# Side-chain swaps in a nanobody against ribonuclease VapC

Target, ribonuclease VapC from Aquificaceae: MKLLDTGVLLEFFSGSEEEVDRIDALFRDMEKQKEKLLVTEEVITEVVYFLEEVYGWEREVVGDVVSTILMDSLFSVENREVIQNAVKTYLRTRLSFMDCLKGAKAKKRKVKEVISYNRRFEKAGFRLVRP

Starting nanobody, numbered sequentially: QVQLQESGGGLEQAGDSLRLSCAASGLSISRHAMGWFRQAPGKEREFVAYIGAQGGTSYYTNSVKGRFTISRDNAKNTVYLQMNSLKPEDTAVYYCARIARGTRYIDESDVHYWGQGTQVTVSS

The two are predicted to dock like this:
């Protein structure tokens, strides 16, 4: 198993034809070797940040990118279930991906209330407690 | 070698339906956004439809919204364009494309690979 870094995924989804093709060939070689690529939670959050905030990609497309990474058997995704639930909330609400991730982790621990200034957490199914 | 091959084009009457297919080889489409463009006689190639890699997001140019549906079957490495309620202005060569950008404002500069094209002709 090898660690897959954020920059490689960003180039794969947003890079030039030459760079994308080089990475695609690397991924095919990993599959032939029956190798898995570790995608950490941190890498997922960094990919979302750059696509959304730096490159200005549409939320629905960013969610599709994360779903692509989750669905591909080449990738071993850390906290897969949490990230899957975060993406579902991200696409259904106007919460940031980071807030969706916070919510998904909280729900895994059966937390139902959030102390927050962000009312959008109610759309994610939390009872809001404002300071 | 990456190749995108369209099929299913032909001559139709206004109001008819047609389904285009795009088979990919040398590339797995499951990791890539895909789309359709078209080029009418004497015009520049224009965006028609976009579909994300997992099929969860689709965009359409305004003139085809509600009439055209893009879909994909990653297991068959194929993208489809279902064209309903055809109009004479839909007459064009239709191109399948691998798309490199994730915005709804897509043009030719966002395309990495073009298909061969398939002719669709709609008579009035």
């Amino acid at each position: 198993m090898k660690l897959l870094d954020t920059g490689v995924l960003l180039e794969f989804f947003s890079g030039s034809e030459e760079e994308v093709d080089r990475i695609d060939a690397l991924f095919r070689d990993m599959e032939k070797q029956k190798e898995k690529l570790l995608v950490t939670e941190e890498v997922i959050t960094e990919v979302v940040y750059f696509l959304e905030e730096v490159y200005g990609w549409e939320r629905e497309v960013v969610g599709d990118v994360v779903s692509t990474i989750l669905m591909d058997s080449l990738f071993s995704v850390e906290n897969r279930e949490v990230i899957q639930n975060a993406v579902k909330t991200y696409l259904r609400t106007r919460l940031s991906f980071m807030d969706c991730l916070k919510g998904a982790k909280a729900k895994k621990r059966k937390v139902k209330e959030v102390i927050s200034y962000n009312r959008r957490f109610e759309k994610a199914g939390f009872r809001l407690v404002r300071p | 070698q990456v190749q995108l091959q369209e099929s299913g084009g032909g001559l139709e009457q206004a109001g008819d339906s047609l389904r285009l297919s795009c088979a990919a080889s040398g590339l797995s489409i499951s990791r890539h956004a895909m789309g359709w463009f078209r080029q009418a006689p004497g015009k520049e190639r224009e965006f028609v439809a976009y579909i994300g890699a997992q099929g969860g997001t689709s965009y359409y140019t305004n003139s085809v919204k509600g009439r055209f549906t893009i879909s994909r079957d990653n297991a068959k490495n194929t993208v489809y364009l279902q064209m309903n309620s055809l109009k004479p202005e839909d007459t064009a060569v239709y191109y399948c494309a691998r798309i490199a950008r994730g915005t709804r404002y897509i043009d030719e500069s966002d395309v990495h690979y073009w298909g061969q094209g398939t002719q669709v002709t709609v008579s009035s």

All structures and binding changes here are computed predictions, not measurements.

## CDR2 and the flanking loops

The first design carries S28T/G55T. Binder Ser28 only grazes target Arg28, and Gly55 grazes target Asp64. Predicted affinity improves, and both swaps are kept. Thr28 stays marginal, whereas Thr55 packs against Asp64 and hydrogen-bonds to it through backbone and side chain. That makes G55T the likelier contributor, though neither swap is tested alone.

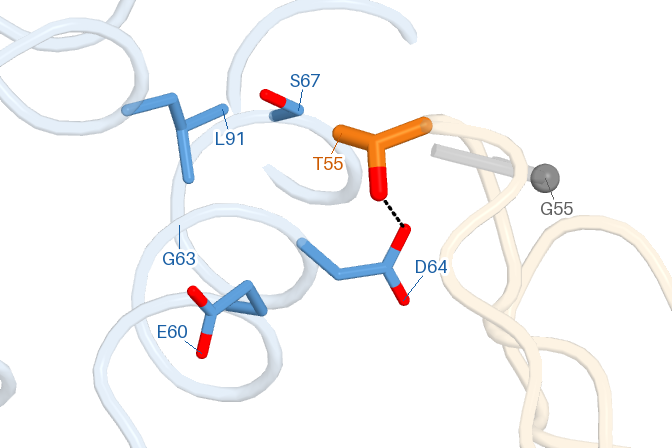
G55T near target Asp64 and Ser67, with the old side chain gray, the new one orange and target residues blue. Dashes in these pictures mark polar contacts in a single prediction; a bond that most other predictions lack is treated as absent in the text.

T55R/R98K replaces that threonine and binder Arg98, which forms a salt bridge with target Asp21. The modelled interaction is much weaker than in the best design so far, with no reliable pose. Arginine may be too long for position 55, or lysine may pair less well with Asp21.

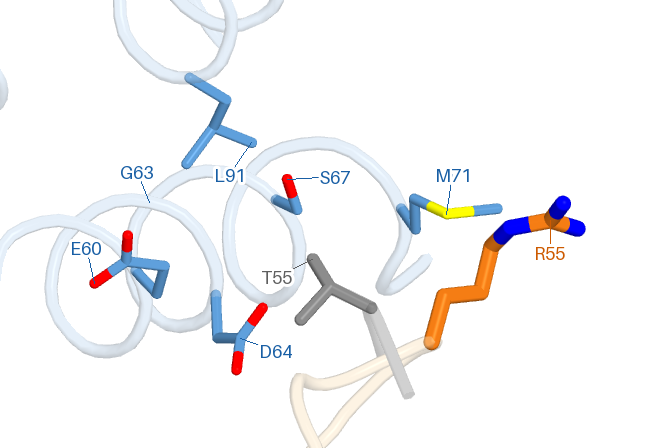
T55R near target Glu60, Asp64 and Ser67.

A53E/Y113D alters binder Ala53, which contacts target Asp64 and Thr68, and Tyr113, which hydrogen-bonds to target Asp21. This design likely binds far less well. The model cannot place it confidently, plausibly because each swap puts a negative charge beside a target aspartate.

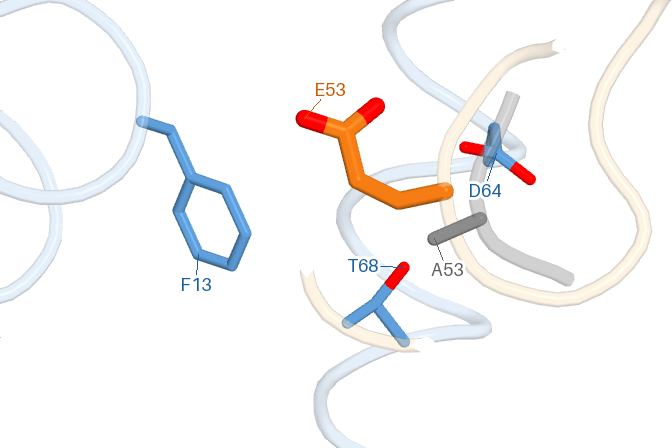
A53E laid onto the earlier design's pose, with target Phe13, Asp64 and Thr68.

R31Y replaces a CDR1 arginine that lies against target Phe12 and Phe27 and forms salt bridges with Glu31 and Asp72. The prediction is an impaired binder. Tyrosine keeps Phe12 and hydrogen-bonds to Asp72, but loses Phe27 and both salt bridges, suggesting that this site prefers a positive charge.

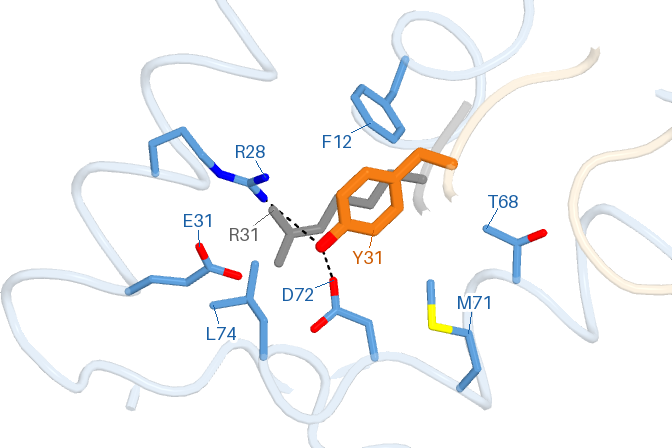
R31Y among target Phe12, Glu31 and Asp72.

T57Y enlarges binder Thr57, which rests on target Glu60. Computed affinity rises, and the swap joins the best design so far. Tyr57 keeps Glu60 and adds a hydrogen bond to target Glu58. Its longer reach probably outweighs the lost contact between binder Tyr59 and target Val61.

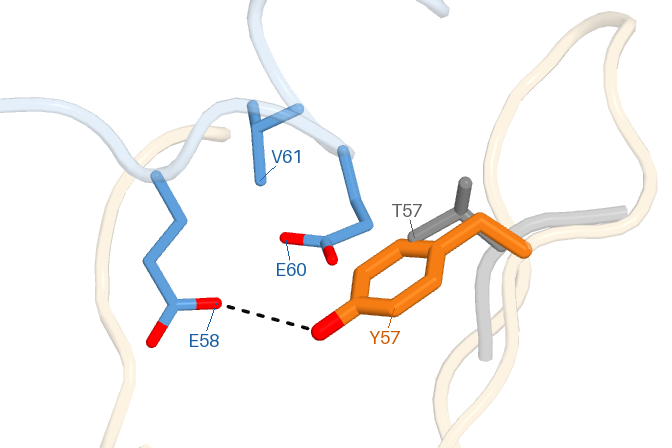
T57Y near target Glu58, Glu60 and Val61.

## CDR3 and CDR1

G102V/R104G changes binder Gly102, which skims target Trp57 and Val61, and Arg104, which forms a salt bridge with target Glu58. Predicted affinity falls. Val102 packs against Val61 and makes a backbone hydrogen bond to Trp57, but Gly104 holds nothing, and binder Arg98 loses Asp21. The missing salt bridges may outweigh the new contacts.

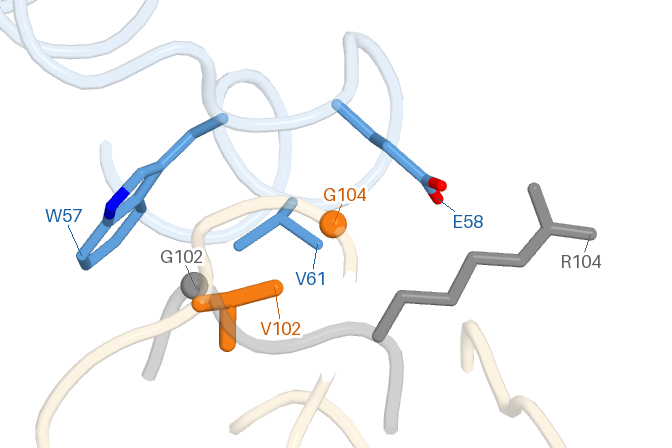
G102V/R104G near target Trp57, Glu58 and Val61.

R31Y/G102V removes the arginine bridging target Glu31 and Asp72, along with the glycine beside target Val61. The modelled interaction loses much of its strength, and no dependable pose emerges. R31Y was already unfavorable alone, and valine may add strain by restricting the CDR3 backbone.

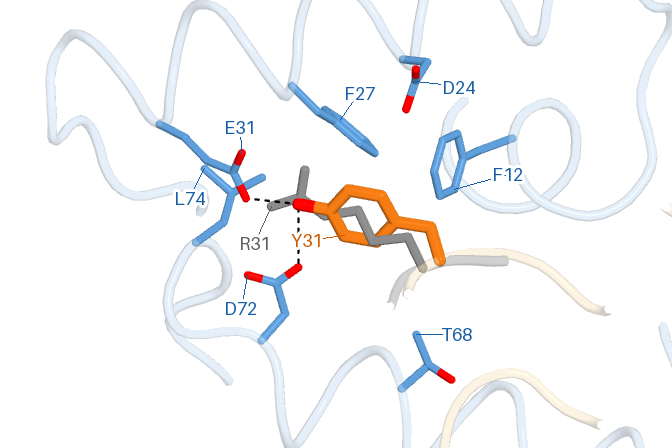
R31Y near target Phe12, Phe27, Glu31 and Asp72.

## The edge of CDR2

Q54D/S58A changes binder Gln54, which makes a backbone hydrogen bond to target Asp64 and lies across Ser67, Thr68 and Met71, and binder Ser58, which has no lasting contact. This design likely outranks the best design so far as a binder, and both swaps are carried forward. Asp54 keeps only Met71, Ala58 touches nothing steadily, and Thr55 releases Asp64. In CDR1, however, Arg31 now packs against target Asp72 and Leu74, and His32 against target Asp24. The local contacts do not explain the gain, which may come from reseating the binder.

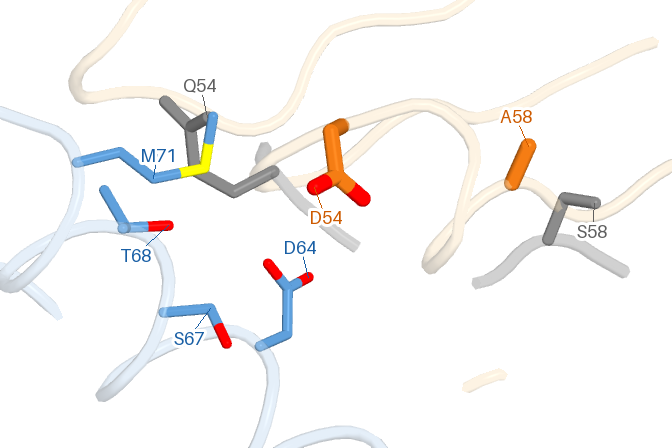
Q54D/S58A, with target Asp64, Ser67, Thr68 and Met71.

## Contacts across the CDR loops

R31Y/R104G removes two binder arginines, one paired with target Glu31 and Asp72, the other with target Glu58. The predicted result is a severely impaired binder. Tyr31 still meets Phe12, Phe27 and Asp72 and hydrogen-bonds to Glu31, while Gly104 has no stable contact. Losing charge pairing at both sites is the likely cost.

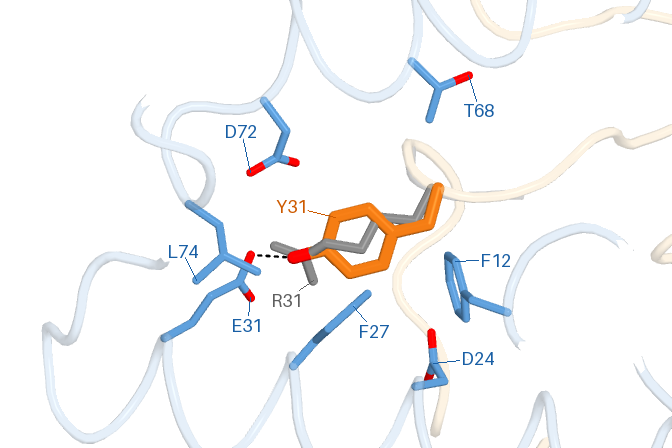
R31Y near target Phe12, Phe27, Glu31 and Asp72.

R31Y/G102V is next applied to the updated design, where Arg31 also reaches target Leu74 and Gly102 still skims Trp57 and Val61. Expected affinity drops sharply. The placement is again uncertain, so the CDR2 changes apparently do not make this pair tolerable.

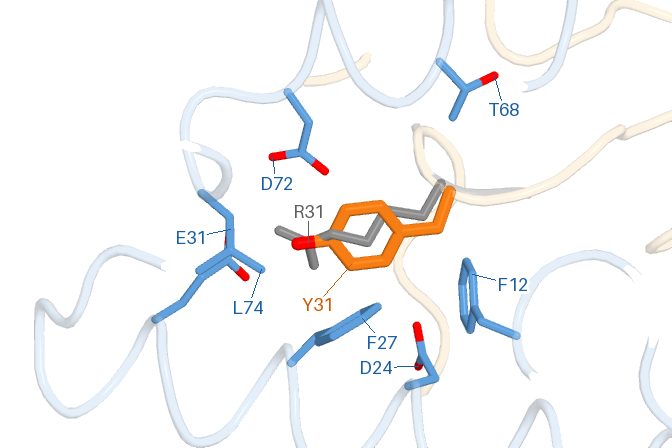
R31Y laid onto the earlier design's pose, with target Phe12, Glu31, Asp72 and Leu74.

G52A/G102V adds side chains to two binder glycines, one just brushing target Asp64 and the other Trp57 and Val61. Predicted affinity is far lower, and the model settles on no trustworthy arrangement. Either site may need glycine's small size or backbone freedom.

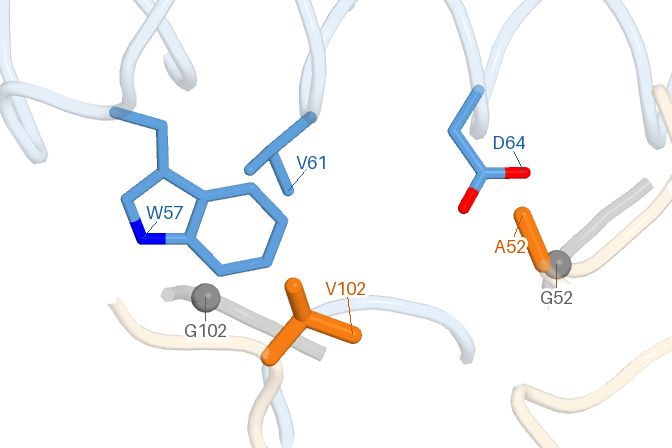
G52A/G102V laid onto the earlier design's pose, with target Trp57, Val61 and Asp64.

T28V exchanges a hydroxyl for a methyl on binder Thr28, which lightly touches target Asp24, Arg28 and Glu31. The modelled interaction weakens. Val28 makes no steady contact, and farther away binder Tyr113 loses target Glu17 and Arg104 loses target Glu60. A polar group probably suits this charged rim better, though the distant losses have no clear cause.

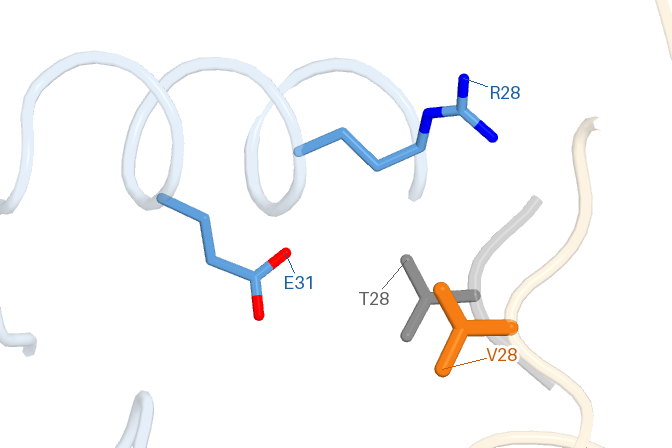
T28V near target Arg28 and Glu31.

R31Y/G52A alters the arginine paired with target Glu31 and Asp72 and the glycine beside target Asp64. This design likely binds far more weakly than the best design so far. Tyr31 hydrogen-bonds to Glu31 and Asp72, and Ala52 presses on Asp64. The binder shifts, breaking hydrogen bonds from its His32 to target Asp24 and its Tyr50 to Asp64. Binder Asp54 also approaches Asp64, where like charges probably repel.

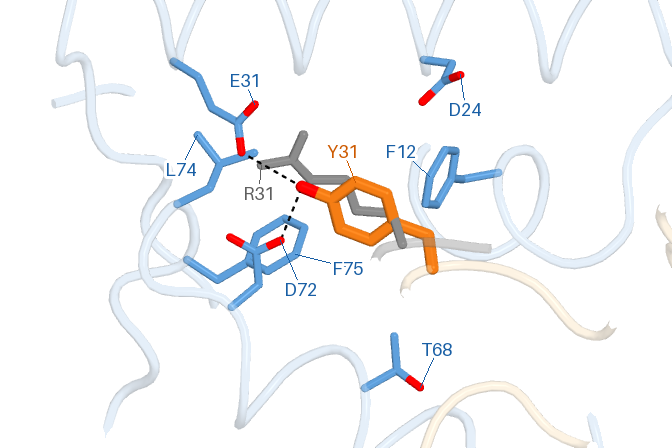
R31Y near target Phe12, Glu31, Asp72 and Phe75.

Y57T/G102A changes binder Tyr57 and the lightly engaged Gly102. The tyrosine by now lies over target Gly63, Asp64, Ser67 and Leu91, hydrogen-bonding to Ser67 and the Gly63 backbone. The prediction is a much poorer binder. Thr57 reaches only Asp64, and Ala102 merely grazes Val61. Losing the ring's broad coverage fits the earlier gain from T57Y, although G102A may contribute.

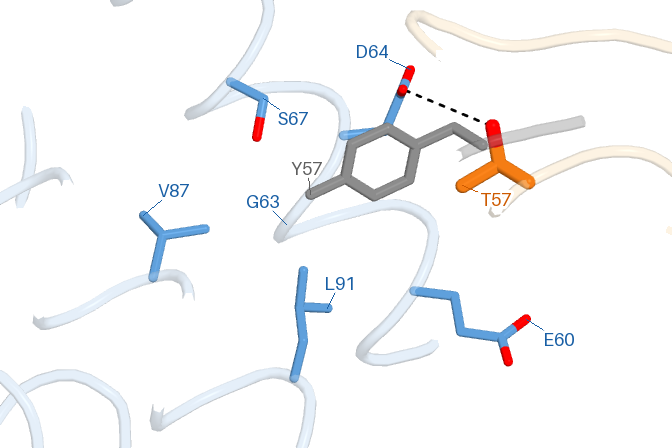
Y57T near target Gly63, Asp64, Ser67 and Leu91.

D54Q/G102V replaces binder Asp54, which touches only target Met71, and Gly102 beside target Val61. Computed affinity is greatly reduced. Gln54 and Thr55 recover their earlier contacts and Val102 packs against Val61, but the binder moves: Arg31 loses target Phe27 and Leu74, and His32 no longer packs against Asp24. The CDR1 fit may matter more than the regained contacts, though neither swap is isolated.

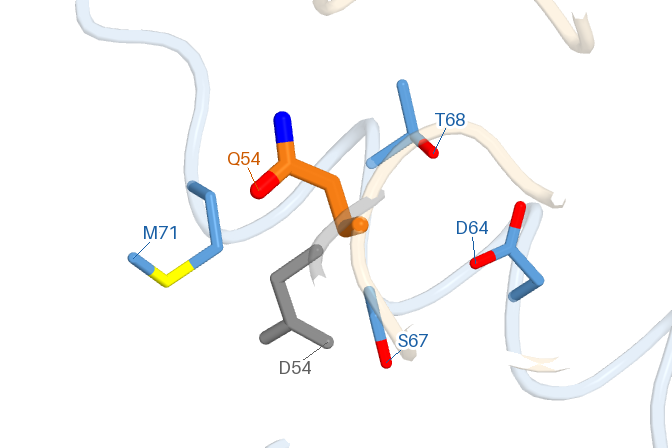
D54Q near target Asp64, Ser67, Thr68 and Met71.

R31Y is then made alone, replacing the arginine that spans target Phe12, Phe27, Glu31, Asp72 and Leu74. Predicted affinity falls steeply. Tyr31 hydrogen-bonds to both acids and reaches target Phe75, but gives up Phe27, Leu74 and the salt bridges. The pose shifts, and binder His32 and Tyr50 lose their hydrogen bonds. This swap alone could therefore account for much of the loss in the paired designs containing it.

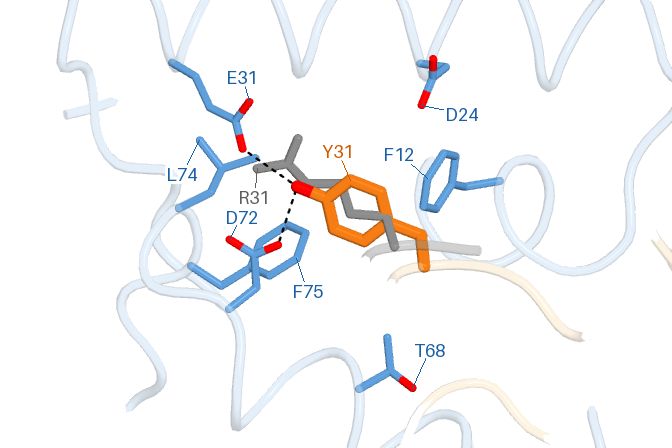
R31Y near target Phe12, Glu31, Asp72, Leu74 and Phe75.

G102V/R104G again replaces the glycine skimming target Trp57 and Val61 and the arginine paired with target Glu58. The modelled interaction is far weaker than in the best design so far. Val102 only brushes Val61, Gly104 has no lasting partner, and CDR2 loses contacts with target Asp64, Ser67 and Met71. Little seems to offset the lost salt bridge.

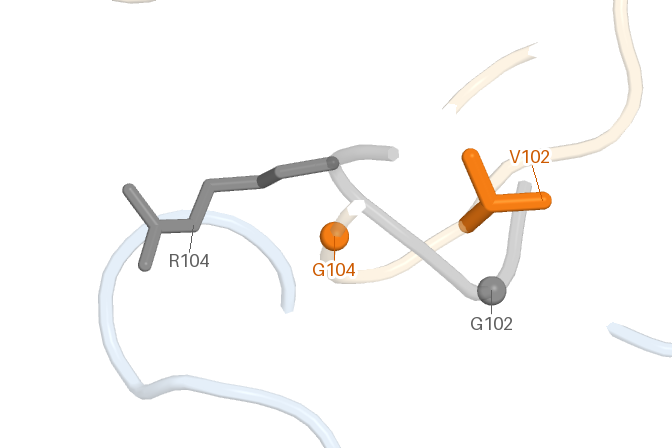
G102V/R104G with the old binder laid onto the new pose and no target residue close enough to draw.

## The interface as a whole

The best design overall carries S28T/Q54D/G55T/T57Y/S58A. It has a confidently modelled interface and is predicted to bind far better than the starting nanobody.

Its sequence is: QVQLQESGGGLEQAGDSLRLSCAASGLTISRHAMGWFRQAPGKEREFVAYIGADTGYAYYTNSVKGRFTISRDNAKNTVYLQMNSLKPEDTAVYYCARIARGTRYIDESDVHYWGQGTQVTVSS

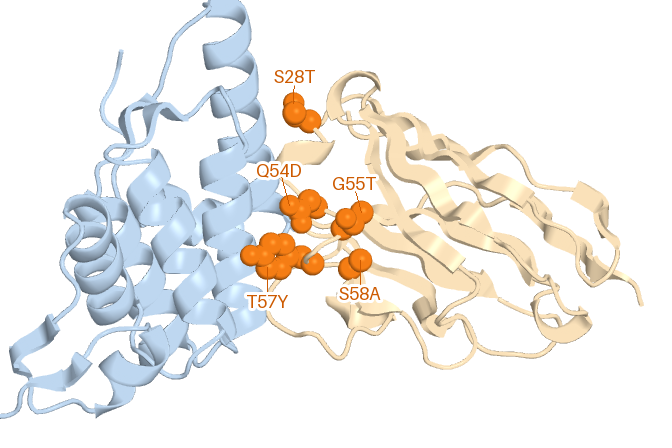
The final complex, with the target pale blue, the binder pale orange and side chains that differ from the start as orange spheres.

The predictions favor arginines facing this target's acidic residues. Binder Arg31 has the clearest support, pairing with Glu31 and Asp72 while covering Phe12, Phe27 and Leu74. Arg98 pairs with target Asp21 and Arg104 with Glu58, though both are changed only alongside other swaps. Arg101, never varied, pairs with target Asp64 and lies against Phe13 and Trp57.

Tyrosine is favored at binder position 57, where it covers the target helix around Ser67 and reaches Leu91. Binder His32, Tyr50 and Tyr113 supply hydrogen bonds to target Asp24, Asp64 and Glu17/Asp21, respectively. A small polar residue suits position 28. Asp54 and Ala58 are supported only as a pair, and Thr55 ends without steady contacts.

The predictions argue against tyrosine at binder position 31 and, less directly, against acids at 53 and 113 or arginine at 55. They also favor keeping Gly52 and Gly102, since every design that enlarges either fares worse, although always with a second swap present.